# Nanobody variants against an RNA methyltransferase

Target, an RNA methyltransferase (possibly a single domain): MAFDEGLATRIRDLLADRLDVAEKRMFGGLAFLVNGHLACGVRHDELMVRLPAEEHEAALGEAGAKPFDMTGRPMKGWVVIDAAALAEDDDLRRWVGRGVAFAGELPPK

Starting nanobody, numbered sequentially along the chain: QVQLVESGGGVVQPGRSLRLSCAASGFTSSIRVMGWYRQAPGKQRELVARITLKSGSTNYADSVKGRFTISRDNSKNTMYLQMNSLKPEDTAVYYCAANVTLPSGPLTSHWGQGTQVTVSS

Folding the sequences together gives this model.
Amino acid sequence: MAFDEGLATRIRDLLADRLDVAEKRMFGGLAFLVNGHLACGVRHDELMVRLPAEEHEAALGEAGAKPFDMTGRPMKGWVVIDAAALAEDDDLRRWVGRGVAFAGELPPK
Amino acid sequence: QVQLVESGGGVVQPGRSLRLSCAASGFTSSIRVMGWYRQAPGKQRELVARITLKSGSTNYADSVKGRFTISRDNSKNTMYLQMNSLKPEDTAVYYCAANVTLPSGPLTSHWGQGTQVTVSS
């Protein structure tokens, strides 16, 4: 179980100015929590992003996005983003920002 | 280790002002952002205000915009929350918080013990 440290560092830089953030080993990789809620994570070189349920189907149609499947079936509200779709910092910022926005709207735990 | 100590809480009448202070000690050079949360009895904790130490950029909860001002005195490692035009709904325990970012290290958050603010007649 591993995660790309370069991608993790890029995410840490994006979250450096936030309060109530944490990291946890999960999903066979590294998860980032905002307000105590899972926002996104890294497994190998891919980004896992938590989204509102109403955005999930549309997000799967975006370039580089695919279902997140840890149990043999897709986890609702999660998408996986290929490394190629994250090469540009603006693309990574956009995807991480969506997961952070979701988690940040939830009540702090 | 970073330690945060709040002060300045108290009981005041509606319309009055209070100034909260948060003194930071320990590895304060690694602090990137500081802010204030509050939690009223039976309610969830909420972000009130935050300030990014490098840029001085601020952000406020809608419920306090125009009434509260967050600031920092870099020479004293102290953050302030000026609370004007206080209302009964501002009654809560106010917590100072900081996020510490070390090179190549995990993100960590630190919290103070809290200071009570009570706004009542």

All structures and binding effects here were predicted by computation, and none was measured.

## Thr52Ile/Ser55Asp/Pro106Ser

Thr52Ile/Ser55Asp/Pro106Ser improved predicted binding and became the working design. In the binder's CDR3, Pro106 had only grazed target Arg12 and Glu23, whereas serine hydrogen-bonded to both. In CDR2, Ile52 rested against target Asp17 as threonine had, and position 55 made no lasting contact either way.

Elsewhere, binder Gln44 gained contact with target Pro108, while binder Arg45 lost its salt bridge to target Asp20, Trp111 its packing there, and Ser109 a hydrogen bond to the target's Val21 backbone. Serine plausibly suited its charged neighbors, but no mutation could be credited individually.

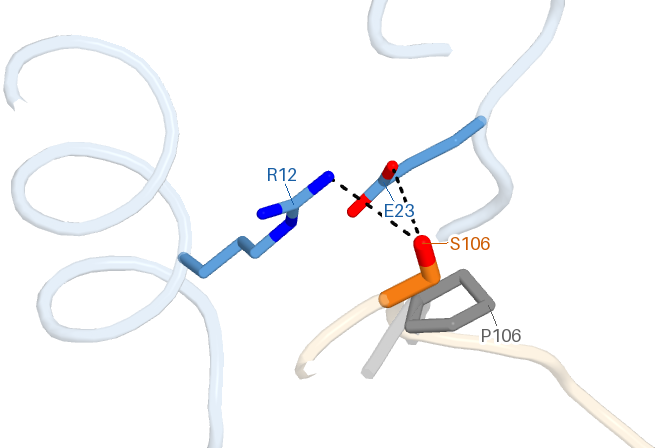
Pro106Ser beside target Arg12 and Glu23, with the old side chain in gray, the new one in orange and target residues in blue. Throughout, dashed lines are the polar contacts of just the one model drawn; some don't hold up in repeat predictions, and the text doesn't count them.

## Met34Val

With Met34Val, predicted binding was essentially unchanged, so methionine stayed. Either side chain at this CDR1 position only brushed target Leu19, which probably left little to gain or lose.

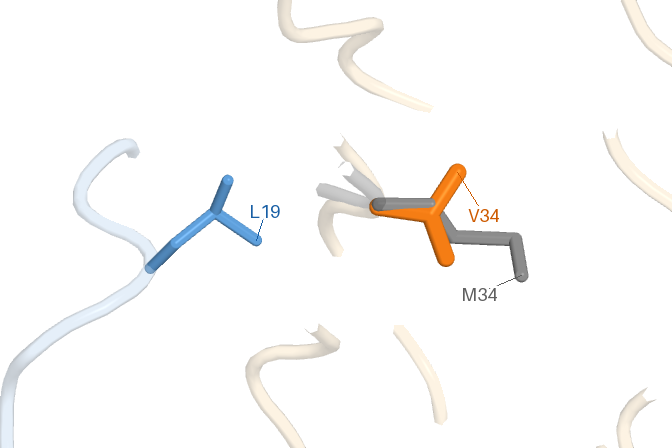
Met34Val near target Leu19.

## Asn99Leu

Asn99Leu was expected to enhance affinity and was carried forward. This CDR3 asparagine had hydrogen-bonded to the backbone of target Arg18 and Val21 and leaned on Arg18. Leucine gave up those bonds and packed against target Ala16 and Arg18, while binder Ser109 regained its bond to the Val21 backbone. Nonpolar packing may have been worth more here, especially with a nearby serine satisfying the backbone.

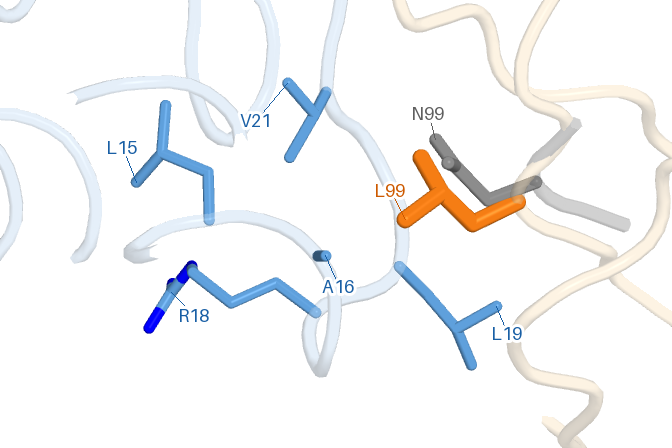
Asn99Leu among target Ala16, Arg18 and Val21.

## Gly35Tyr

By the model, Gly35Tyr was less likely to bind, and it was dropped. The CDR1 glycine had sat at the edge of target Leu19. With tyrosine, the nanobody docked differently, and the new side chain lay against target Ala63, Gly64 and Asp82, hydrogen-bonding to the last. The original arrangement probably lacked room for a ring.

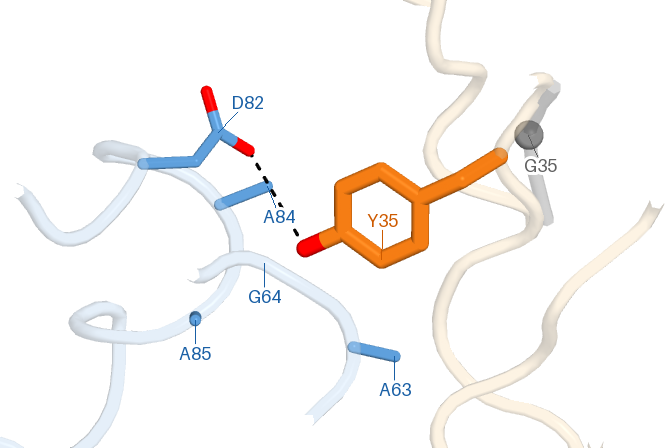
Gly35Tyr with target Ala63, Gly64 and Asp82, the old binder superimposed on the new pose.

## Thr101Val/Ser106Gly/Leu107Pro

Predicted binding fell sharply with Thr101Val/Ser106Gly/Leu107Pro, and the variant could not be placed reliably on the target. In the working design, Thr101 had no stable contact and Ser106 hydrogen-bonded to target Glu23. Binder Leu107 nestled against target Arg12, Leu15 and Val21, with its backbone bonded to Glu23. Glycine removed a hydroxyl, and proline removed both a backbone NH and leucine's reach. Either could have hurt, but this variant did not separate them.

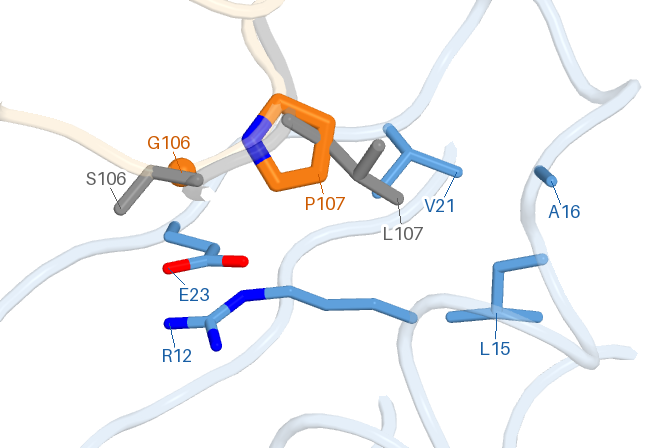
Leu107Pro and Ser106Gly with target Arg12, Leu15, Val21 and Glu23.

## Gly105Ala

Gly105Ala made no appreciable difference to predicted binding and was not kept. Both residues hydrogen-bonded to target Arg12 through the CDR3 backbone, an interaction apparently indifferent to an added methyl group.

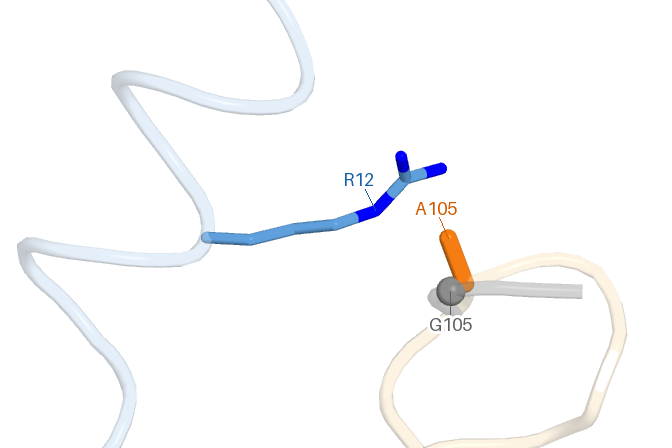
Gly105Ala next to target Arg12.

## Arg50Glu/Leu99Trp/Leu107Asn

The model rated Arg50Glu/Leu99Trp/Leu107Asn far less likely to bind and gave no trustworthy complex. Arg50, in CDR2, had hydrogen-bonded to the backbone of target Asp17, so glutamate would have brought negative charge near an acidic residue. Tryptophan added bulk where Leu99 met target Ala16 and Arg18, and asparagine made the hydrophobic contact at binder position 107 polar. Any of these could have contributed.

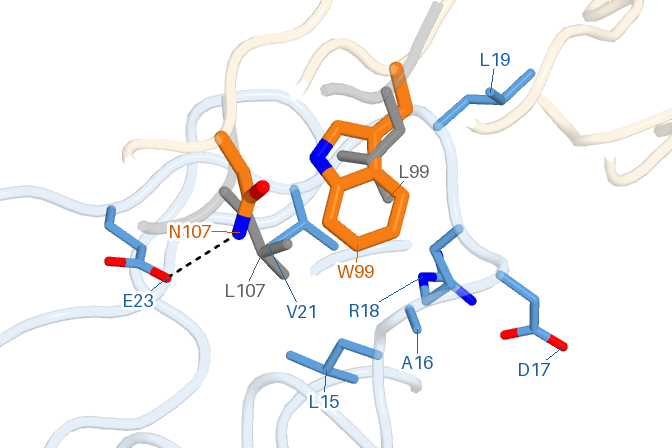
Leu99Trp and Leu107Asn with target Leu15, Ala16, Arg18 and Val21.

## Arg32His/Val33Tyr/Arg50Ser

Arg32His/Val33Tyr/Arg50Ser was expected to reduce affinity greatly, and its docking was uncertain. Beforehand, binder Arg32 had skimmed target Ala16, Val33 had packed against target Asp17 and Leu19, and Arg50 had reached the Asp17 backbone. Tyrosine may have crowded the valine's site, and serine was probably too short to replace arginine, though their effects could not be separated from the histidine's.

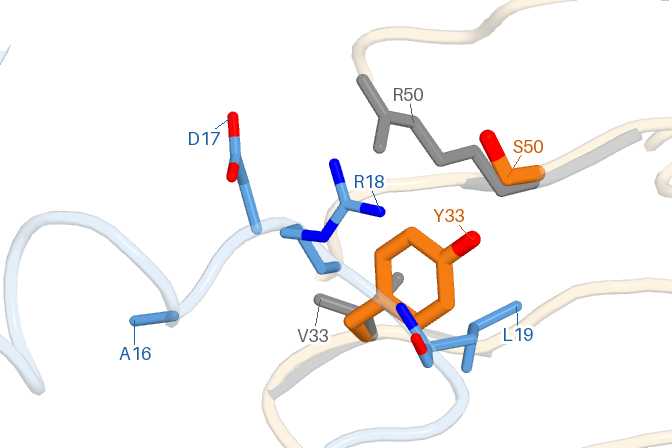
Val33Tyr and Arg50Ser near target Asp17 and Leu19, the variant overlaid on the earlier design's pose.

## Ser109Tyr

Ser109Tyr greatly reduced predicted binding, leaving no dependable pose. This CDR3 serine had held the backbone of target Val21 through both its own backbone and its hydroxyl. Tyrosine carries its hydroxyl much farther out, and its ring probably could not fit where the two chains ran so close.

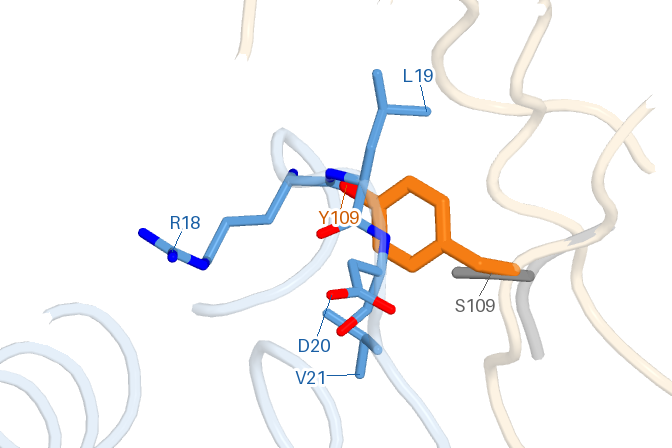
Ser109Tyr near target Leu19, Asp20 and Val21, the variant placed on the earlier design's pose.

## Leu99Phe

With Leu99Phe, the nanobody was much less likely to bind, by the model, and no convincing complex emerged. Leucine had fitted against target Ala16 and Arg18. Because phenylalanine is also hydrophobic, the loss suggested a limit on size or shape, with a rigid ring unable to stand in for a branched chain.

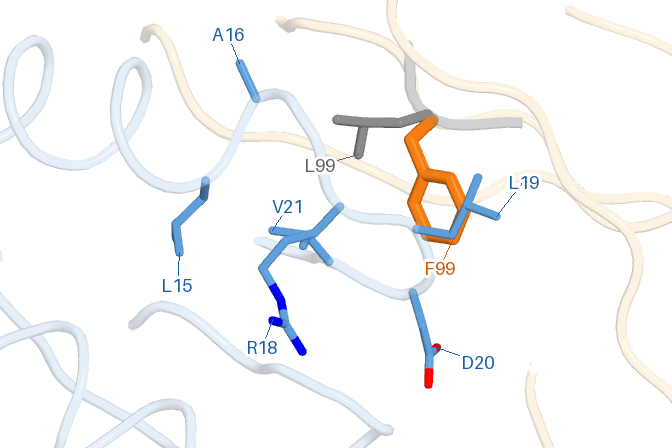
Leu99Phe with target Ala16, Arg18 and their neighbors.

## Val33Met

Predicted binding was reduced by Val33Met, so valine remained. Methionine kept the contacts with target Asp17 and Leu19 and added Arg18. However, packing was lost between binder Leu99 and target Arg18, binder Ile52 and target Asp17, and binder Gln44 and target Pro107. The longer side chain seemed to gain its contact at the expense of the wider fit.

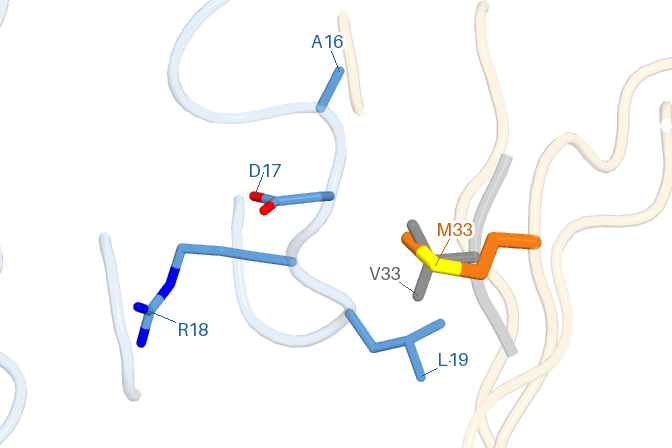
Val33Met against target Asp17, Arg18 and Leu19.

## Leu107Gln

A large drop in affinity was expected for Leu107Gln, which had no well-defined placement. Glutamine is close to leucine in size and could in principle keep the backbone bond to target Glu23. The result therefore pointed to a need for nonpolar packing against target Leu15, Val21 and probably the aliphatic part of Arg12.

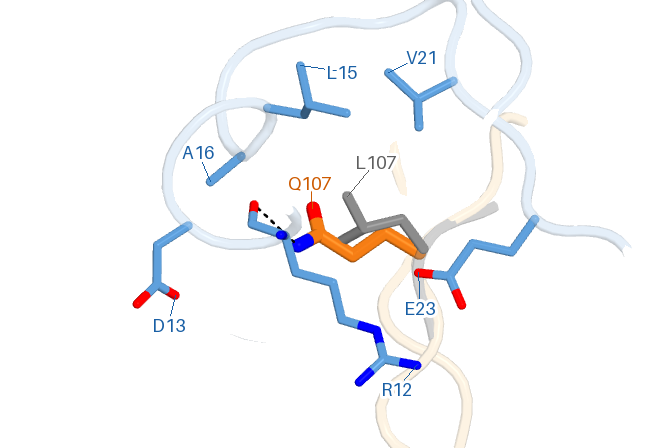
Leu107Gln with target Arg12, Leu15, Val21 and Glu23.

## Ile52Lys

Ile52Lys left predicted binding about level, and isoleucine was retained. Lysine preserved the packing against target Asp17 and added a salt bridge to it. The cost of desolvating the charges and ordering a flexible side chain may have canceled that attraction.

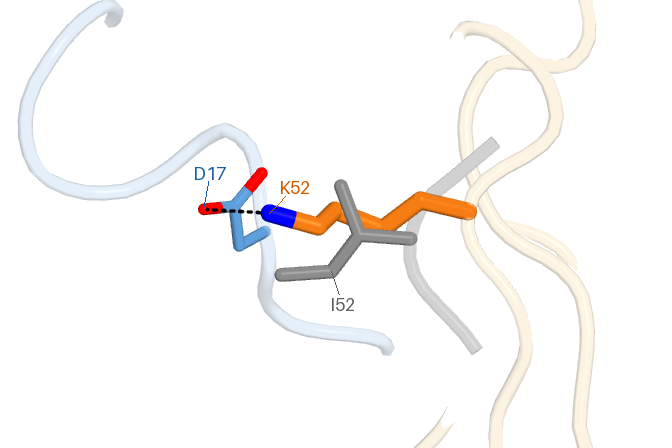
Ile52Lys beside target Asp17.

## Arg32Tyr

Arg32Tyr made binding far less likely in the model, which found no reliable orientation. The CDR1 arginine had made only glancing contact with target Ala16, so lost contacts did not explain so large an effect.

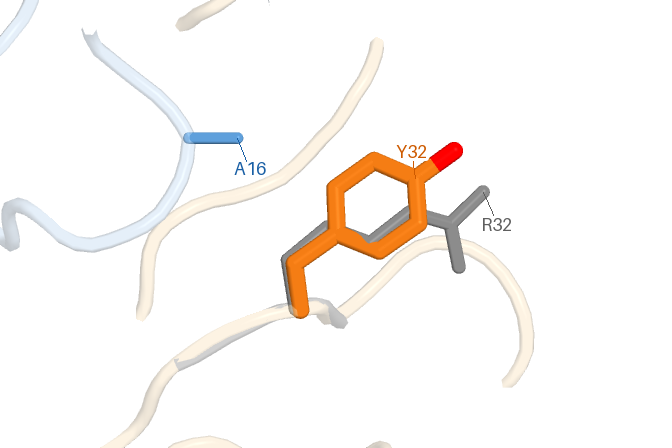
Arg32Tyr near target Ala16.

## Leu107Asp

Predicted binding dropped steeply with Leu107Asp, and no credible complex was obtained. A short, charged side chain replaced the leucine that had covered target Leu15 and Val21. Even with target Arg12 nearby as a possible partner, aspartate fared poorly, as glutamine had, supporting a hydrophobic requirement.

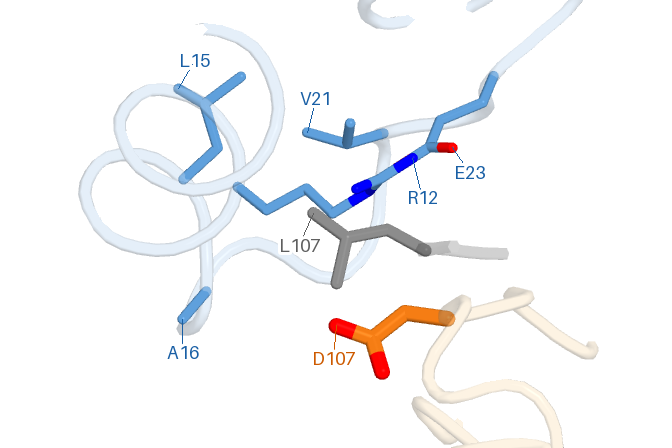
Leu107Asp among target Arg12, Leu15 and Val21.

## Arg32Leu

Arg32Leu was expected to enhance affinity greatly and joined the working design. Like arginine, leucine only brushed target Ala16, so the contacts did not account for the gain. A medium-sized aliphatic residue might have supported the CDR1 conformation better than either charged arginine or aromatic tyrosine, but that remained conjecture.

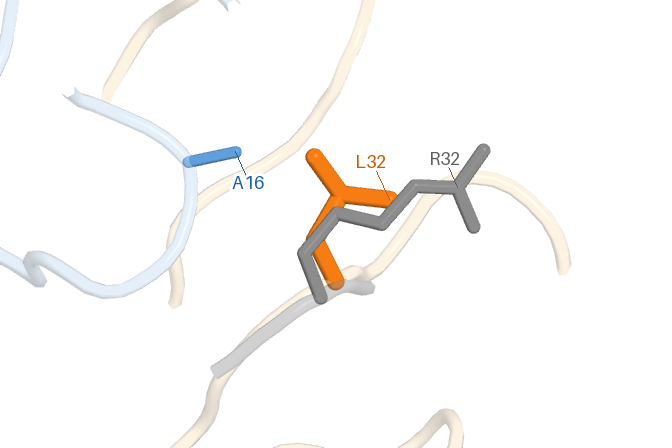
Arg32Leu near target Ala16.

## Leu99Asn

Leu99Asn, which restored the starting residue, strongly reduced predicted binding and was discarded. Leucine's packing against target Ala16 and Arg18 gave way to hydrogen bonds with their backbones and contact with Arg18 and Leu19. Binder Leu32 settled against Ala16, but Ser109 lost a bond to the target's Leu19 backbone.

Leucine thus outperformed asparagine in both backgrounds. Each time, asparagine came with poorer backbone bonding by Ser109, suggesting that the positions were coupled.

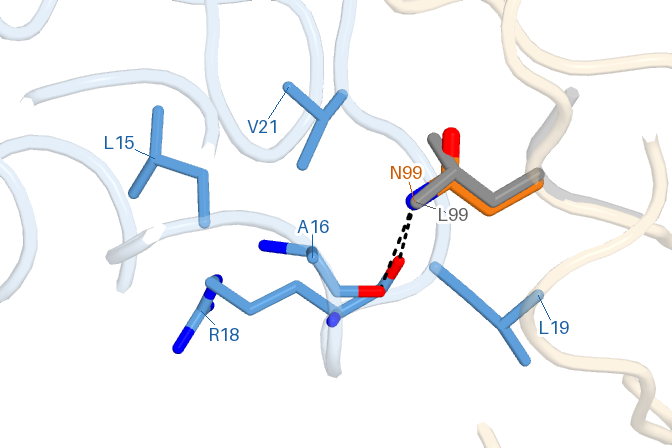
Leu99Asn with target Ala16, Arg18 and Leu19.

## Ile52Thr/Leu99Lys/Ser106Glu

By the model, Ile52Thr/Leu99Lys/Ser106Glu was much less likely to bind. Thr52 scarcely reached target Asp17, and Lys99 traded leucine's packing for hydrogen bonds to the backbone of target Leu15 and Arg18. Glu106 left target Arg12 and Glu23 for Arg25, where it packed, formed a salt bridge and bonded to the backbone.

Binder Tyr37, Arg50 and Leu107 gained interactions, but Val33 lost target Asp17, and Gln44 lost target Pro107 and Pro108. The new contacts apparently did not repay the lost packing, although no single mutation could be blamed.

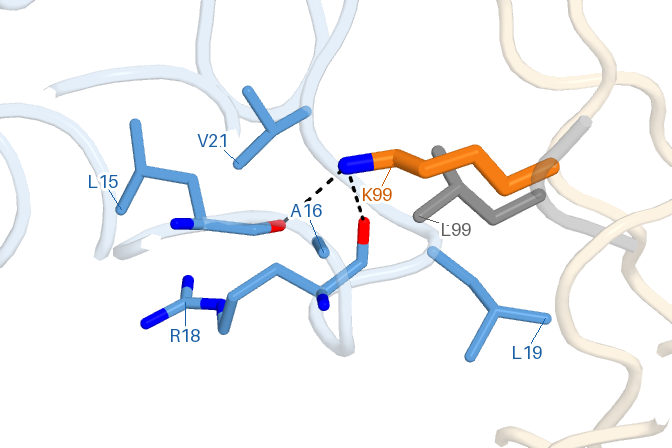
Leu99Lys with target Leu15, Ala16 and Arg18.

## Met34Trp/Arg50Ser/Gly105Glu

Met34Trp/Arg50Ser/Gly105Glu was expected to reduce affinity severely, and its position on the target was unresolved. Binder Met34 had lain just within reach of target Leu19, Arg50 had bonded to the target's Asp17 backbone, and the Gly105 backbone had bonded to target Arg12. Milder mutations at 34 and 105 had been tolerated, but tryptophan and glutamate were bigger departures, so losing Arg50 was only one possible cause.

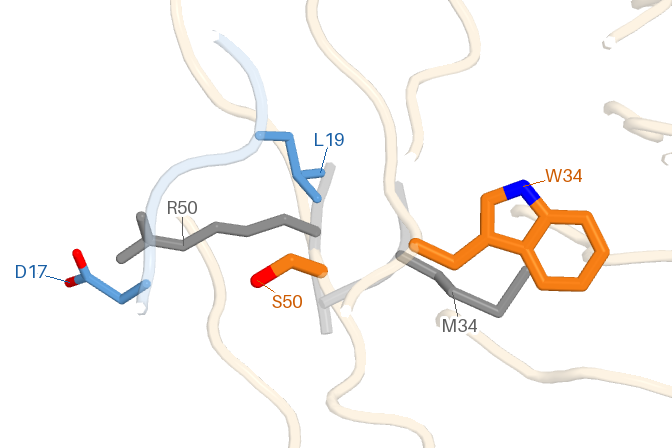
Arg50Ser and Met34Trp with target Asp17 and Leu19.

## The final design and what the predictions favored

The best design carried Arg32Leu/Thr52Ile/Ser55Asp/Asn99Leu/Pro106Ser. Its predicted binding was greatly improved over the start, and its interface was modeled with confidence.

Final sequence: QVQLVESGGGVVQPGRSLRLSCAASGFTSSILVMGWYRQAPGKQRELVARIILKDGSTNYADSVKGRFTISRDNSKNTMYLQMNSLKPEDTAVYYCAALVTLPSGSLTSHWGQGTQVTVSS

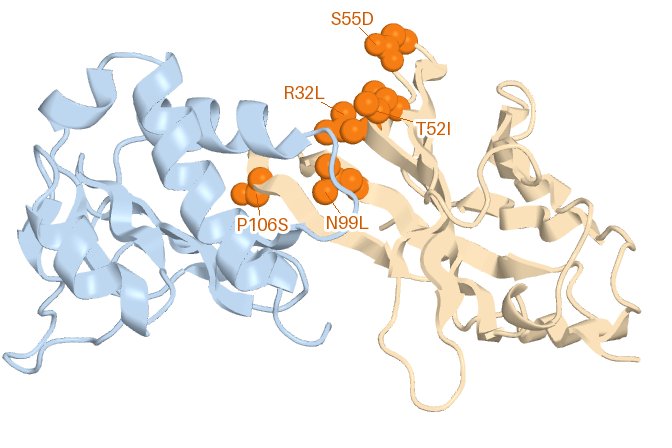
The whole final complex, with the target in pale blue, the binder in pale orange and side chains that differ from the start as orange spheres.

The predictions favored a binder that gripped the target between Arg12 and Glu23 with compact aliphatic side chains. Binder Leu107 covered target Arg12, Leu15 and Val21, binder Leu99 met Ala16 and Arg18, and binder Val33 lay against Asp17 and Leu19. Leucine was also strongly preferred at binder position 32, for reasons the contacts did not reveal.

Small polar residues complemented that packing, with binder Ser109 bonding to the backbone of target Leu19 and Val21, and Ser106 to target Arg12 and Glu23. Binder Arg50 reached the target's Asp17 backbone, though neither it nor Ser106 was tested alone. In the framework, which was never varied, Tyr37 touched target Leu19, while Gln44 and Arg45 held the target's Pro107 to Lys109 tail.

The model tolerated Val34, Lys52 and Ala105 in the binder without rewarding them. It disfavored aromatic rings at 32, 35, 99 and 109, the longer methionine at 33, and polar replacements for the leucines at 99 and 107. Overall, it favored preserving close aliphatic packing and the Ser109 backbone bonds over adding bulk or charge pairs.